Changes to an antibody Fv directed at BolA-like protein 2

The surface that this antibody Fv covers on BolA-like protein 2, from Protostomia, is made of β-strands, neighbouring helices and a few loop residues. The strands mix positively charged side chains with nonpolar ones, and the helices present leucines alongside polar and charged groups. All structures and effects on binding described here are inferred by computation, not observed in experiments.

Target sequence: MSITVEQLKTKLIDKLAATHVEIEDVSDGCGAKFVAKIVSSKFDGLSLLEQHRLVNEAIADEMNLIHSFRMKTMTPEKFAAESSK

Starting Fv: VH: QVQLQQSGPRLVRPSQTLSLTCAISGDSVISSDSSWSWIRQSPSRGLEWLGRTYYRSSWRNDYAVSVKSRITVNPDTSRNQFTLQLNSVTPEDTALYYCARAPSDGPTGDMGPLDYWGQGTLVTVSS VL: QSALTQPASVSGSPGQSITISCTGTSSSKLSMDFVNWYQQHPDKAPKVLLYEVDERASGVSSRFSGSKSGNTASLTISGLQAEDQADYHCSSVTTSDNVVFGGGTKLTVL

Folding the sequences together gives this model.
């Protein structure tokens, strides 16, 4: 059974109250490798390492079933600033 | 403070194996929070990442395509170090070699920047 | 030829701002969201300045900033100082988790 982009998005929205989630399956749909951008206010005041740990905890069950999950995490404020450029 | 200390020969003859060692202090080679890379630098090719070793439930390796057939990177937990072996060297392998650490944040986490580097070892491949 | 392209050299005068570009090719499968920047003085190992485009490493001056637009990441050094004269390298990662460096940029402070 492979993990889908939709399963990951749903979990991240539920667990992190994410306001924006981009995920791409870079293993040709095999559910083995993903690249993501995740925006949540729960990242406010956290170091990058702490932010990534929140994501790992939120999708811990799915992390055990996939080979690689490369992510960029940011606050809504940083995402808005990046988008206006 | 993490420190990386390199050792190994500076002159290697063509067709032989280049072997370098990187001793680690302030961190552990088996730490799941880190990965351990070799990089080389030459005027013609600039900085070139060669490969790495790291522990995530088991030992893993990633190698650059350009050297994958000739390279081995091994950890040594008893001495807290890791090694580079590059087989069948030619003069094109002459370069300044560095070891470096990149932080990581879990079993499949990001490989962060190369934040600690060894002092560098200039290796000349010449008859 | 690197999959990340940097200008060979840039120059500026003390007090000015300069920008060094790092451009990925569309065929390289590199993510420009994971660009790191390194400073390298002569006879020294590279030192990380920025990671993930715009995050400053510990102890790095706010004179160093990063951005990206499309396939190009940029390092900006404001208030240029003599000690900023160095080589600057960008890097990113492939979908196979290989690290790729740009060709490097020599900054001369006039």
């Amino acid at each position: 059974m492979s993990i889908t982009v939709e399963q990951l998005k749903t979990k991240l929205i539920d667990k992190l109250a994410a306001t924006h989630v981009e995920i791409e399956d870079v293993s040709d749909g095999c559910g083995a490798k993903f690249v993501a951008k995740i925006v949540s206010s729960k990242f406010d005041g956290l170091s990058l390492l702490e932010q990534h740990r929140l994501v790992n905890e939120a999708i811990a069950d799915e992390m055990n079933l996939i080979h690689s999950f490369r992510m960029k995490t940011m606050t809504p404020e940083k995402f808005a600033a990046e988008s206006s450029k | 403070q993490v420190q990386l200390q390199q050792s190994g020969p500076r002159l290697v003859r063509p067709s032989q194996t280049l072997s370098l060692t990187c001793a680690i202090s302030g961190d552990s080679v088996i730490s799941s929070d880190s990965s351990w890379s070799w990089i080389r630098q030459s005027p013609s090719r600039g900085l070139e990442w060669l490969g790495r070793t790291y522990y995530r439930s088991s030992w893993r390796n990633d190698y650059a395509v350009s050297v994958k057939s000739r390279i081995t990177v091994n950890p040594d937990t008893s001495r807290n170090q890791f090694t580079l072996q590059l087989n069948s060297v030619t003069p094109e392998d002459t370069a300044l070699y560095y070891c470096a650490r990149a932080p990581s944040d879990g079993p499949t986490g990001d490989m962060g920047p190369l934040d600690y580097w060894g002092q560098g070892t200039l290796v000349t491949v010449s008859s | 030829q690197s999959a990340l392209t940097q200008p060979a050299s840039v120059s500026g005068s003390p007090g000015q701002s300069i920008t060094i570009s790092c451009t990925g090719t569309s065929s390289s499968k590199l993510s420009m969201d994971f660009v790191n920047w390194y400073q390298q003085h002569p006879d020294k190992a590279p030192k990380v300045l920025l990671y993930e485009v715009d995050e400053r490493a510990s102890g790095v001056s706010s004179r160093f900033s990063g951005s990206k637009s499309g396939n190009t990441a940029s390092l900006t050094i404001s208030g240029l100082q003599a000690e900023d004269q160095a080589d600057y390298h960008c890097s990113s990662v492939t979908t196979s988790d290989n690290v790729v460096f740009g060709g490097g940029t020599k900054l001369t402070v006039l």

Binder residues carry the prefix H: for the heavy chain or L: for the light chain, while unprefixed residues, such as histidine H52 and leucine L48, belong to the target. Numbering is sequential along each chain. At the start, CDR-H3 touches H52 and S68, and the light chain meets V35, L48, R70 to K72, and K78. Each design is built on and compared with the best so far, called the reference.

The first design makes the change L:S31L in CDR-L1, where serine has no lasting contact with the target. Predicted affinity is higher, and this design becomes the reference. The leucine rests against V35, and covering that nonpolar strand residue probably outweighs the contacts lost by H:T108 with S68 and by L:D33 and L:F34 with K72.

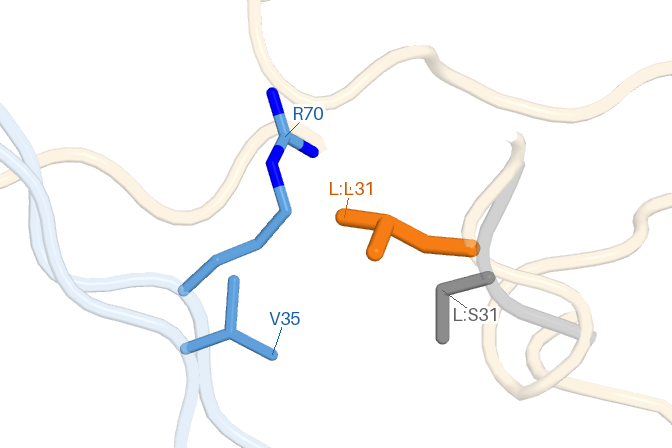
L:S31L near V35 and R70, with the old side chain in gray, the new one in orange and target residues in blue. These views use one predicted model apiece and draw its polar contacts as dashes; some don't hold up in repeat predictions, and the text doesn't count them.

H:R60G removes a CDR-H2 arginine that lies against H67. The design ranks about the same, so the reference stands. Glycine makes no steady contact, suggesting that the arginine's touch on this target loop contributes little.

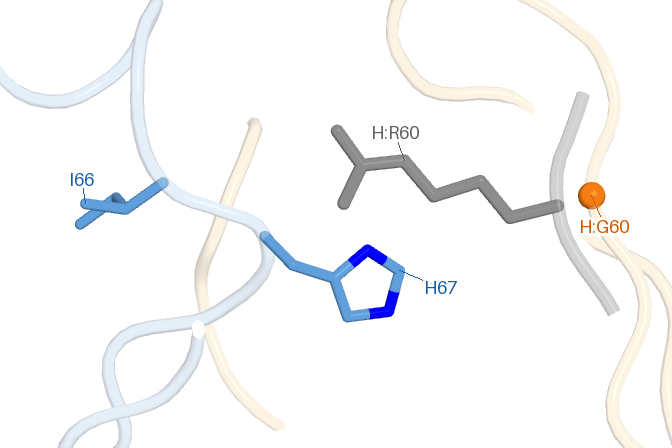
H:R60G beside target I66 and H67.

L:L31D puts aspartate in place of the leucine that covers V35. This design is predicted to bind more weakly and is set aside. The aspartate forms a salt bridge with R70, but the V35 contact disappears, as does a bridge from L:D97 to K33. Although other contacts form with N56, S68 and R70, nonpolar packing seems worth more here than an added charge pair.

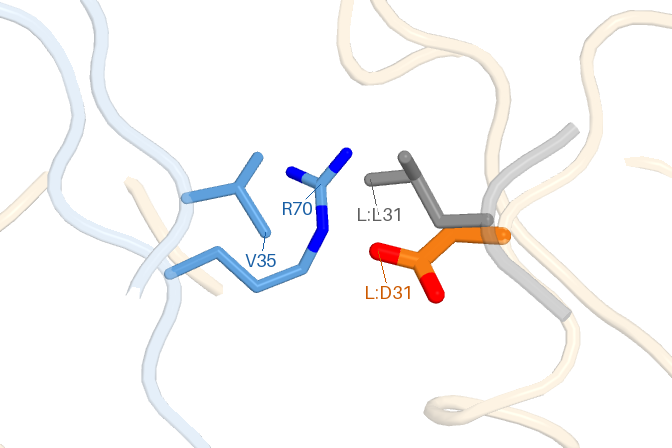
L:L31D with target V35 and R70.

In CDR-H1, H:D33Y replaces an aspartate that has no regular partner on the target. Predicted affinity is essentially unchanged, and the change is dropped. The tyrosine finds no partner either, which probably explains why its larger surface adds nothing.

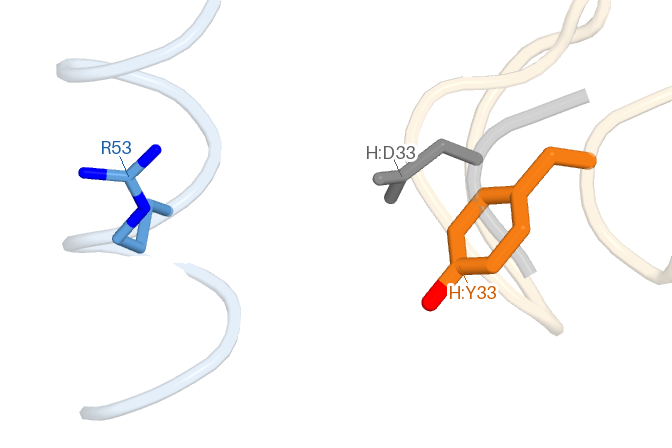
H:D33Y and target R53.

H:R60Y + L:D97L alters both the arginine on H67 and a CDR-L3 aspartate that forms salt bridges with K33 and R70. The pair ranks far worse and is discarded. The Fv can no longer be placed reliably on the target, so new contacts cannot be read. Losing the acid between two basic residues is a plausible cause, given that removing the arginine is tolerated, but the tyrosine could also interfere.

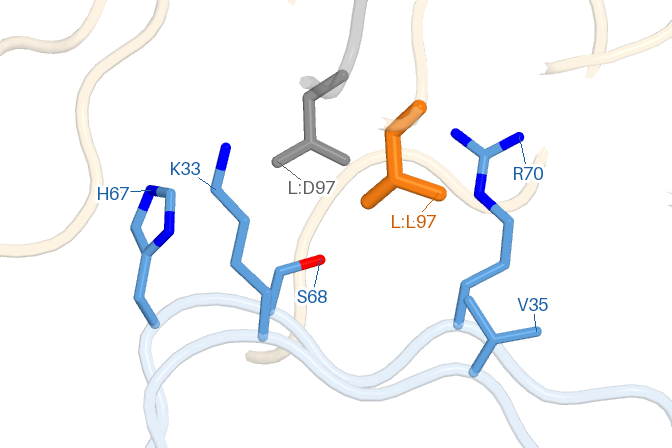
L:D97L among target K33, V35, H67, S68 and R70.

L:D33R reverses the charge of a CDR-L1 aspartate that only grazes K37 and K72. Predicted affinity is far lower, and the aspartate stays. No dependable model of the complex emerges. A long, positive side chain would presumably be repelled by these lysines, so even a position with little contact can restrict the choice of charge.

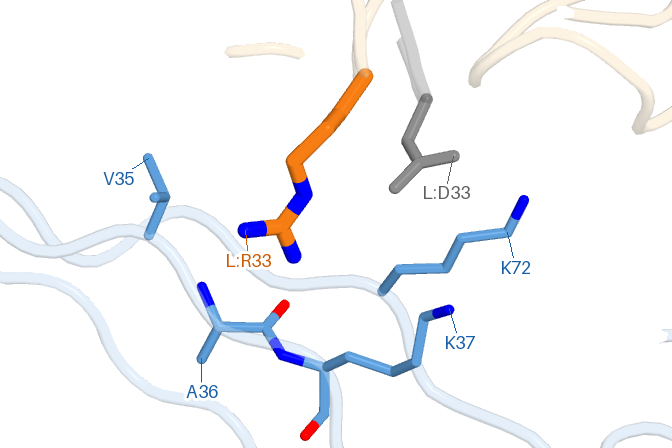
L:D33R near target V35, A36, K37 and K72.

L:V53I + L:S96K changes a CDR-L2 valine that brushes K72 and a CDR-L3 serine that brushes K33. The ranking hardly moves, and neither change is kept. Although H:T108 regains its contact with S68, neither new side chain holds on to the target, consistent with both lying at the rim of the interface.

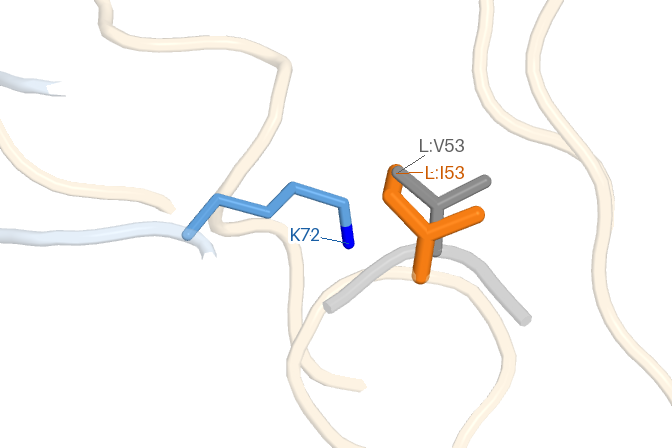
L:V53I next to target K72.

H:D105L + H:M111F changes CDR-H3, where the aspartate lies against H52 and hydrogen-bonds to it, its backbone bonds to N56, and the methionine scarcely reaches R70. The design is predicted to bind more tightly and becomes the reference. The leucine lies across L48 and H52 while keeping the backbone bond to N56, and the phenylalanine's backbone bonds to R70. Nearby, H:P107 meets N56, and H:T108 trades M63 for S68 and a hydrogen bond to the F69 backbone, while L:D97 loses K33. Better nonpolar cover of the helix and a reseated loop may both help, but this design cannot separate the two changes.

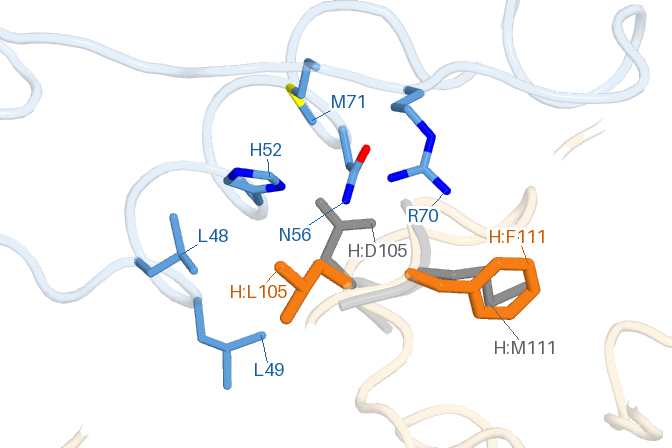
H:D105L + H:M111F with target L48, L49, H52, N56, R70 and M71.

H:T108Y enlarges the CDR-H3 threonine that touches H67 and S68 and bonds to the F69 backbone. It ranks worse, so threonine is retained. The tyrosine contacts M63 and S68 and bonds to F69 through its own backbone. Despite new contacts elsewhere with R53 and R70, H:D110 loses its bond to the M71 backbone and L:D33 its salt bridge with K37, suggesting that the ring displaces a closely fitted loop.

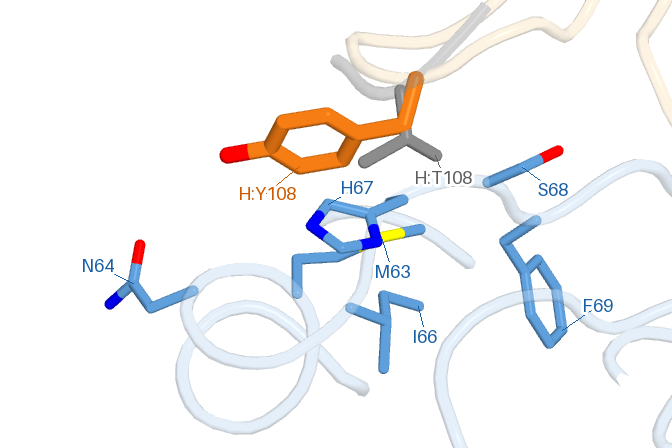
H:T108Y among target M63, H67, S68 and F69.

L:S96Y places an aromatic ring where serine lightly touches K33. Predicted affinity stays about level, and the reference is unchanged. The tyrosine does not engage the target. Among several shifts elsewhere, R70 exchanges its salt bridge with L:D97 for one with H:D110, so gains and losses may cancel.

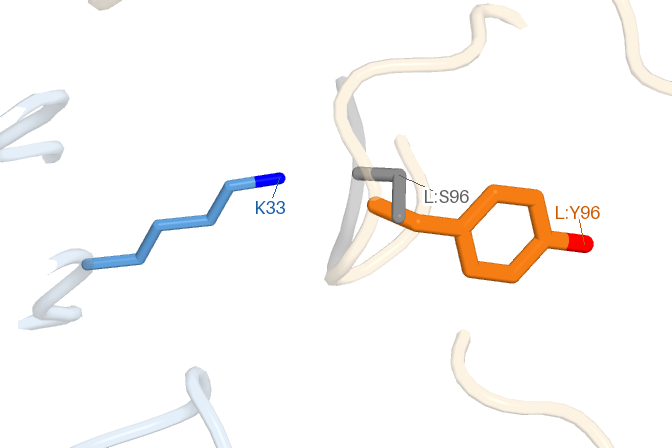
L:S96Y near target K33.

H:R60S + L:L31M replaces the arginine, now only skimming H67, and the leucine on V35. The combination is predicted to bind more weakly and is not carried forward. Serine makes no steady contact, methionine still meets V35, and H:D110 loses its bond to M71. The flexible methionine may fit less well than leucine, though neither change is tested alone.

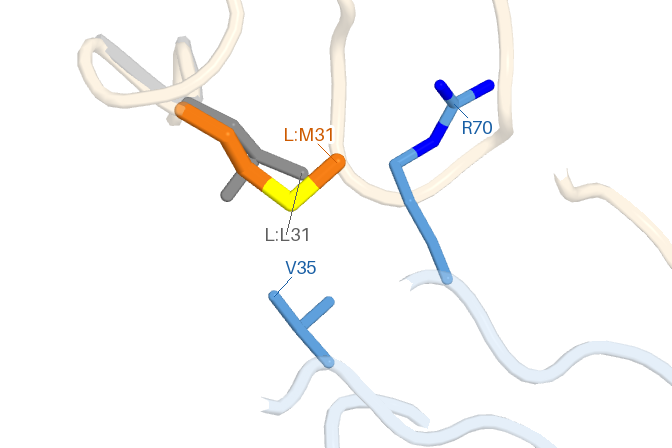
L:L31M beside target V35 and R70.

H:D110L + L:V93E changes two residues that lie against R70: a CDR-H3 aspartate, which also hydrogen-bonds to H52 and the M71 backbone, and a CDR-L3 valine. The design ranks far worse and is dropped. Leucine still touches R70 and glutamate forms a salt bridge with it, but the aspartate's hydrogen bonds vanish, along with the bond from H:F111 to R70. The cost may come from those losses, from crowding a charge into the valine's place, or from both.

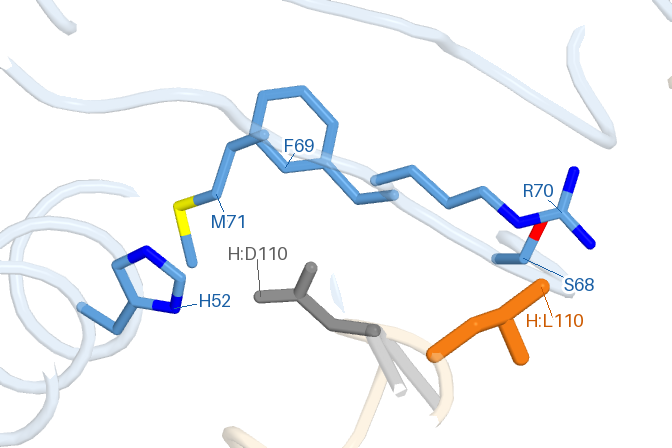
H:D110L with target H52, S68, F69, R70 and M71.

In CDR-L2, L:E55Y replaces a glutamate that forms a salt bridge with K78. Predicted affinity is higher, making this the new reference. The tyrosine settles against L48, and salt bridges appear from H:D110 to R70 and from L:E52 to K72. Covering the helix's leucine probably gains more than the old charge pair, which must compete with water.

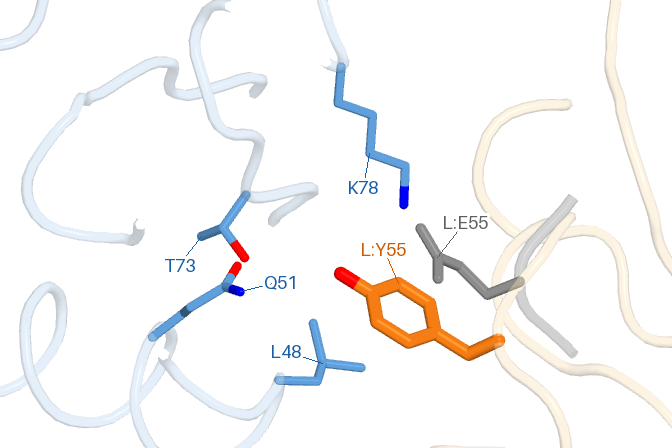
L:E55Y near target L48, Q51, T73 and K78.

H:F111M restores the original methionine where the phenylalanine's backbone bonds to R70. The reversal ranks worse, and phenylalanine remains. Methionine has no persistent contact with the target. This single change supports a contribution from the phenylalanine itself, perhaps through shaping CDR-H3, since its ring is not what meets R70.

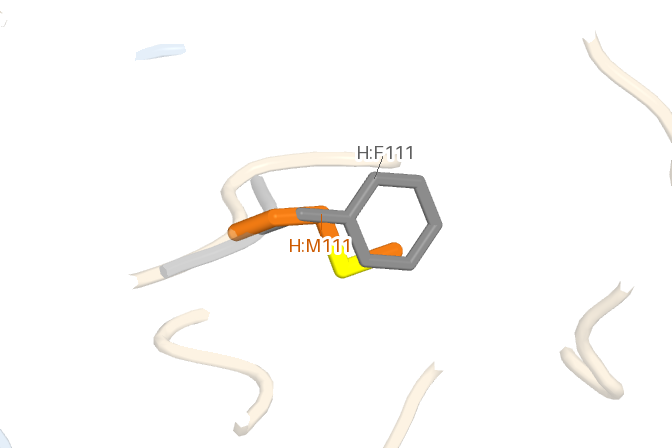
H:F111M, with no target residue close enough to be drawn.

H:R60N + H:F111Q replaces the same phenylalanine together with the arginine, which in this reference touches H67 and bonds to its backbone. Predicted affinity is lower, and both changes are left behind. Asparagine loses H67, glutamine only grazes R70, and the H:D110 bond to H52 and L:E52 bridge to K72 are lost. This fits a preference for phenylalanine, although the asparagine may share the cost.

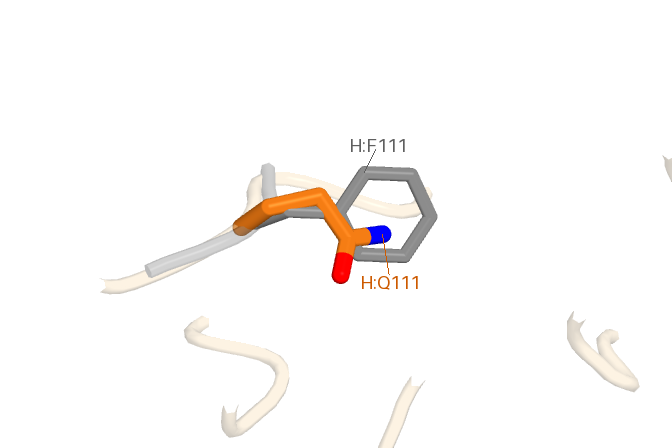
H:F111Q, with no target residue within drawing range.

H:V29S makes a CDR-H1 position polar where valine has no stable contact with the target. The design ranks better and becomes the reference. Serine does not engage the target either. Elsewhere, L:D97 regains K33, but H:R52 approaches the like-charged R70, and the bonds from H:D110 to H52 and from H:F111 to R70 disappear. These contacts do not explain the gain.

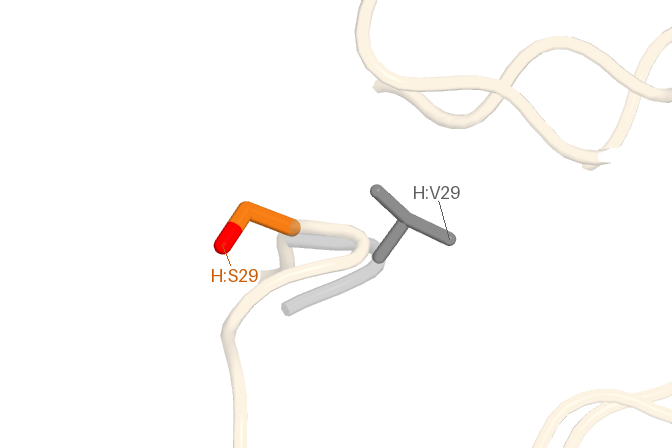
H:V29S, with no target residue near enough to appear.

This last reference is the best design overall. It carries H:V29S + H:D105L + H:M111F + L:S31L + L:E55Y, ranks far better than the starting Fv, and has a confidently predicted interface.

Final Fv: VH: QVQLQQSGPRLVRPSQTLSLTCAISGDSSISSDSSWSWIRQSPSRGLEWLGRTYYRSSWRNDYAVSVKSRITVNPDTSRNQFTLQLNSVTPEDTALYYCARAPSLGPTGDFGPLDYWGQGTLVTVSS VL: QSALTQPASVSGSPGQSITISCTGTSSSKLLMDFVNWYQQHPDKAPKVLLYEVDYRASGVSSRFSGSKSGNTASLTISGLQAEDQADYHCSSVTTSDNVVFGGGTKLTVL

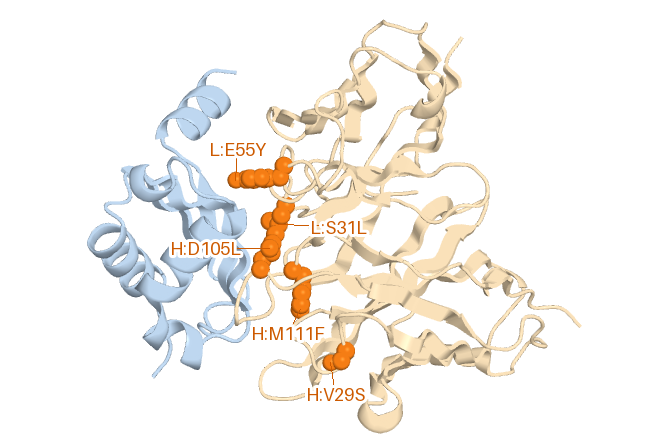
The final complex, with the target in pale blue, the binder in pale orange and side chains that differ from the start as orange spheres.

Against this target, the predictions favor nonpolar cover for V35 and for the helix bearing L48 and H52. L:L31 serves the first patch, while L:Y51, L:Y55 and H:L105 serve the second, though that last leucine is never tested alone. L:F34 and L:V93 add packing along the strand at R70. The basic residues are best met by acids, with L:D97 at K33 and R70, H:D110 at R70 and the M71 backbone, L:D33 at K37, L:E52 at K72 and L:D54 at K78. In CDR-H3, the small, polar H:T108 and the aromatic H:F111 are preferred, and in CDR-H1 H:S29 is favored for reasons that remain unclear.

The predictions argue against a positive charge in place of L:D33, an acid in place of L:L31 and a bulky ring in place of H:T108. Replacing L:D97 or H:D110 with leucine also looks risky, although that evidence comes from paired changes. Larger side chains that fail to engage the target offer no predicted benefit.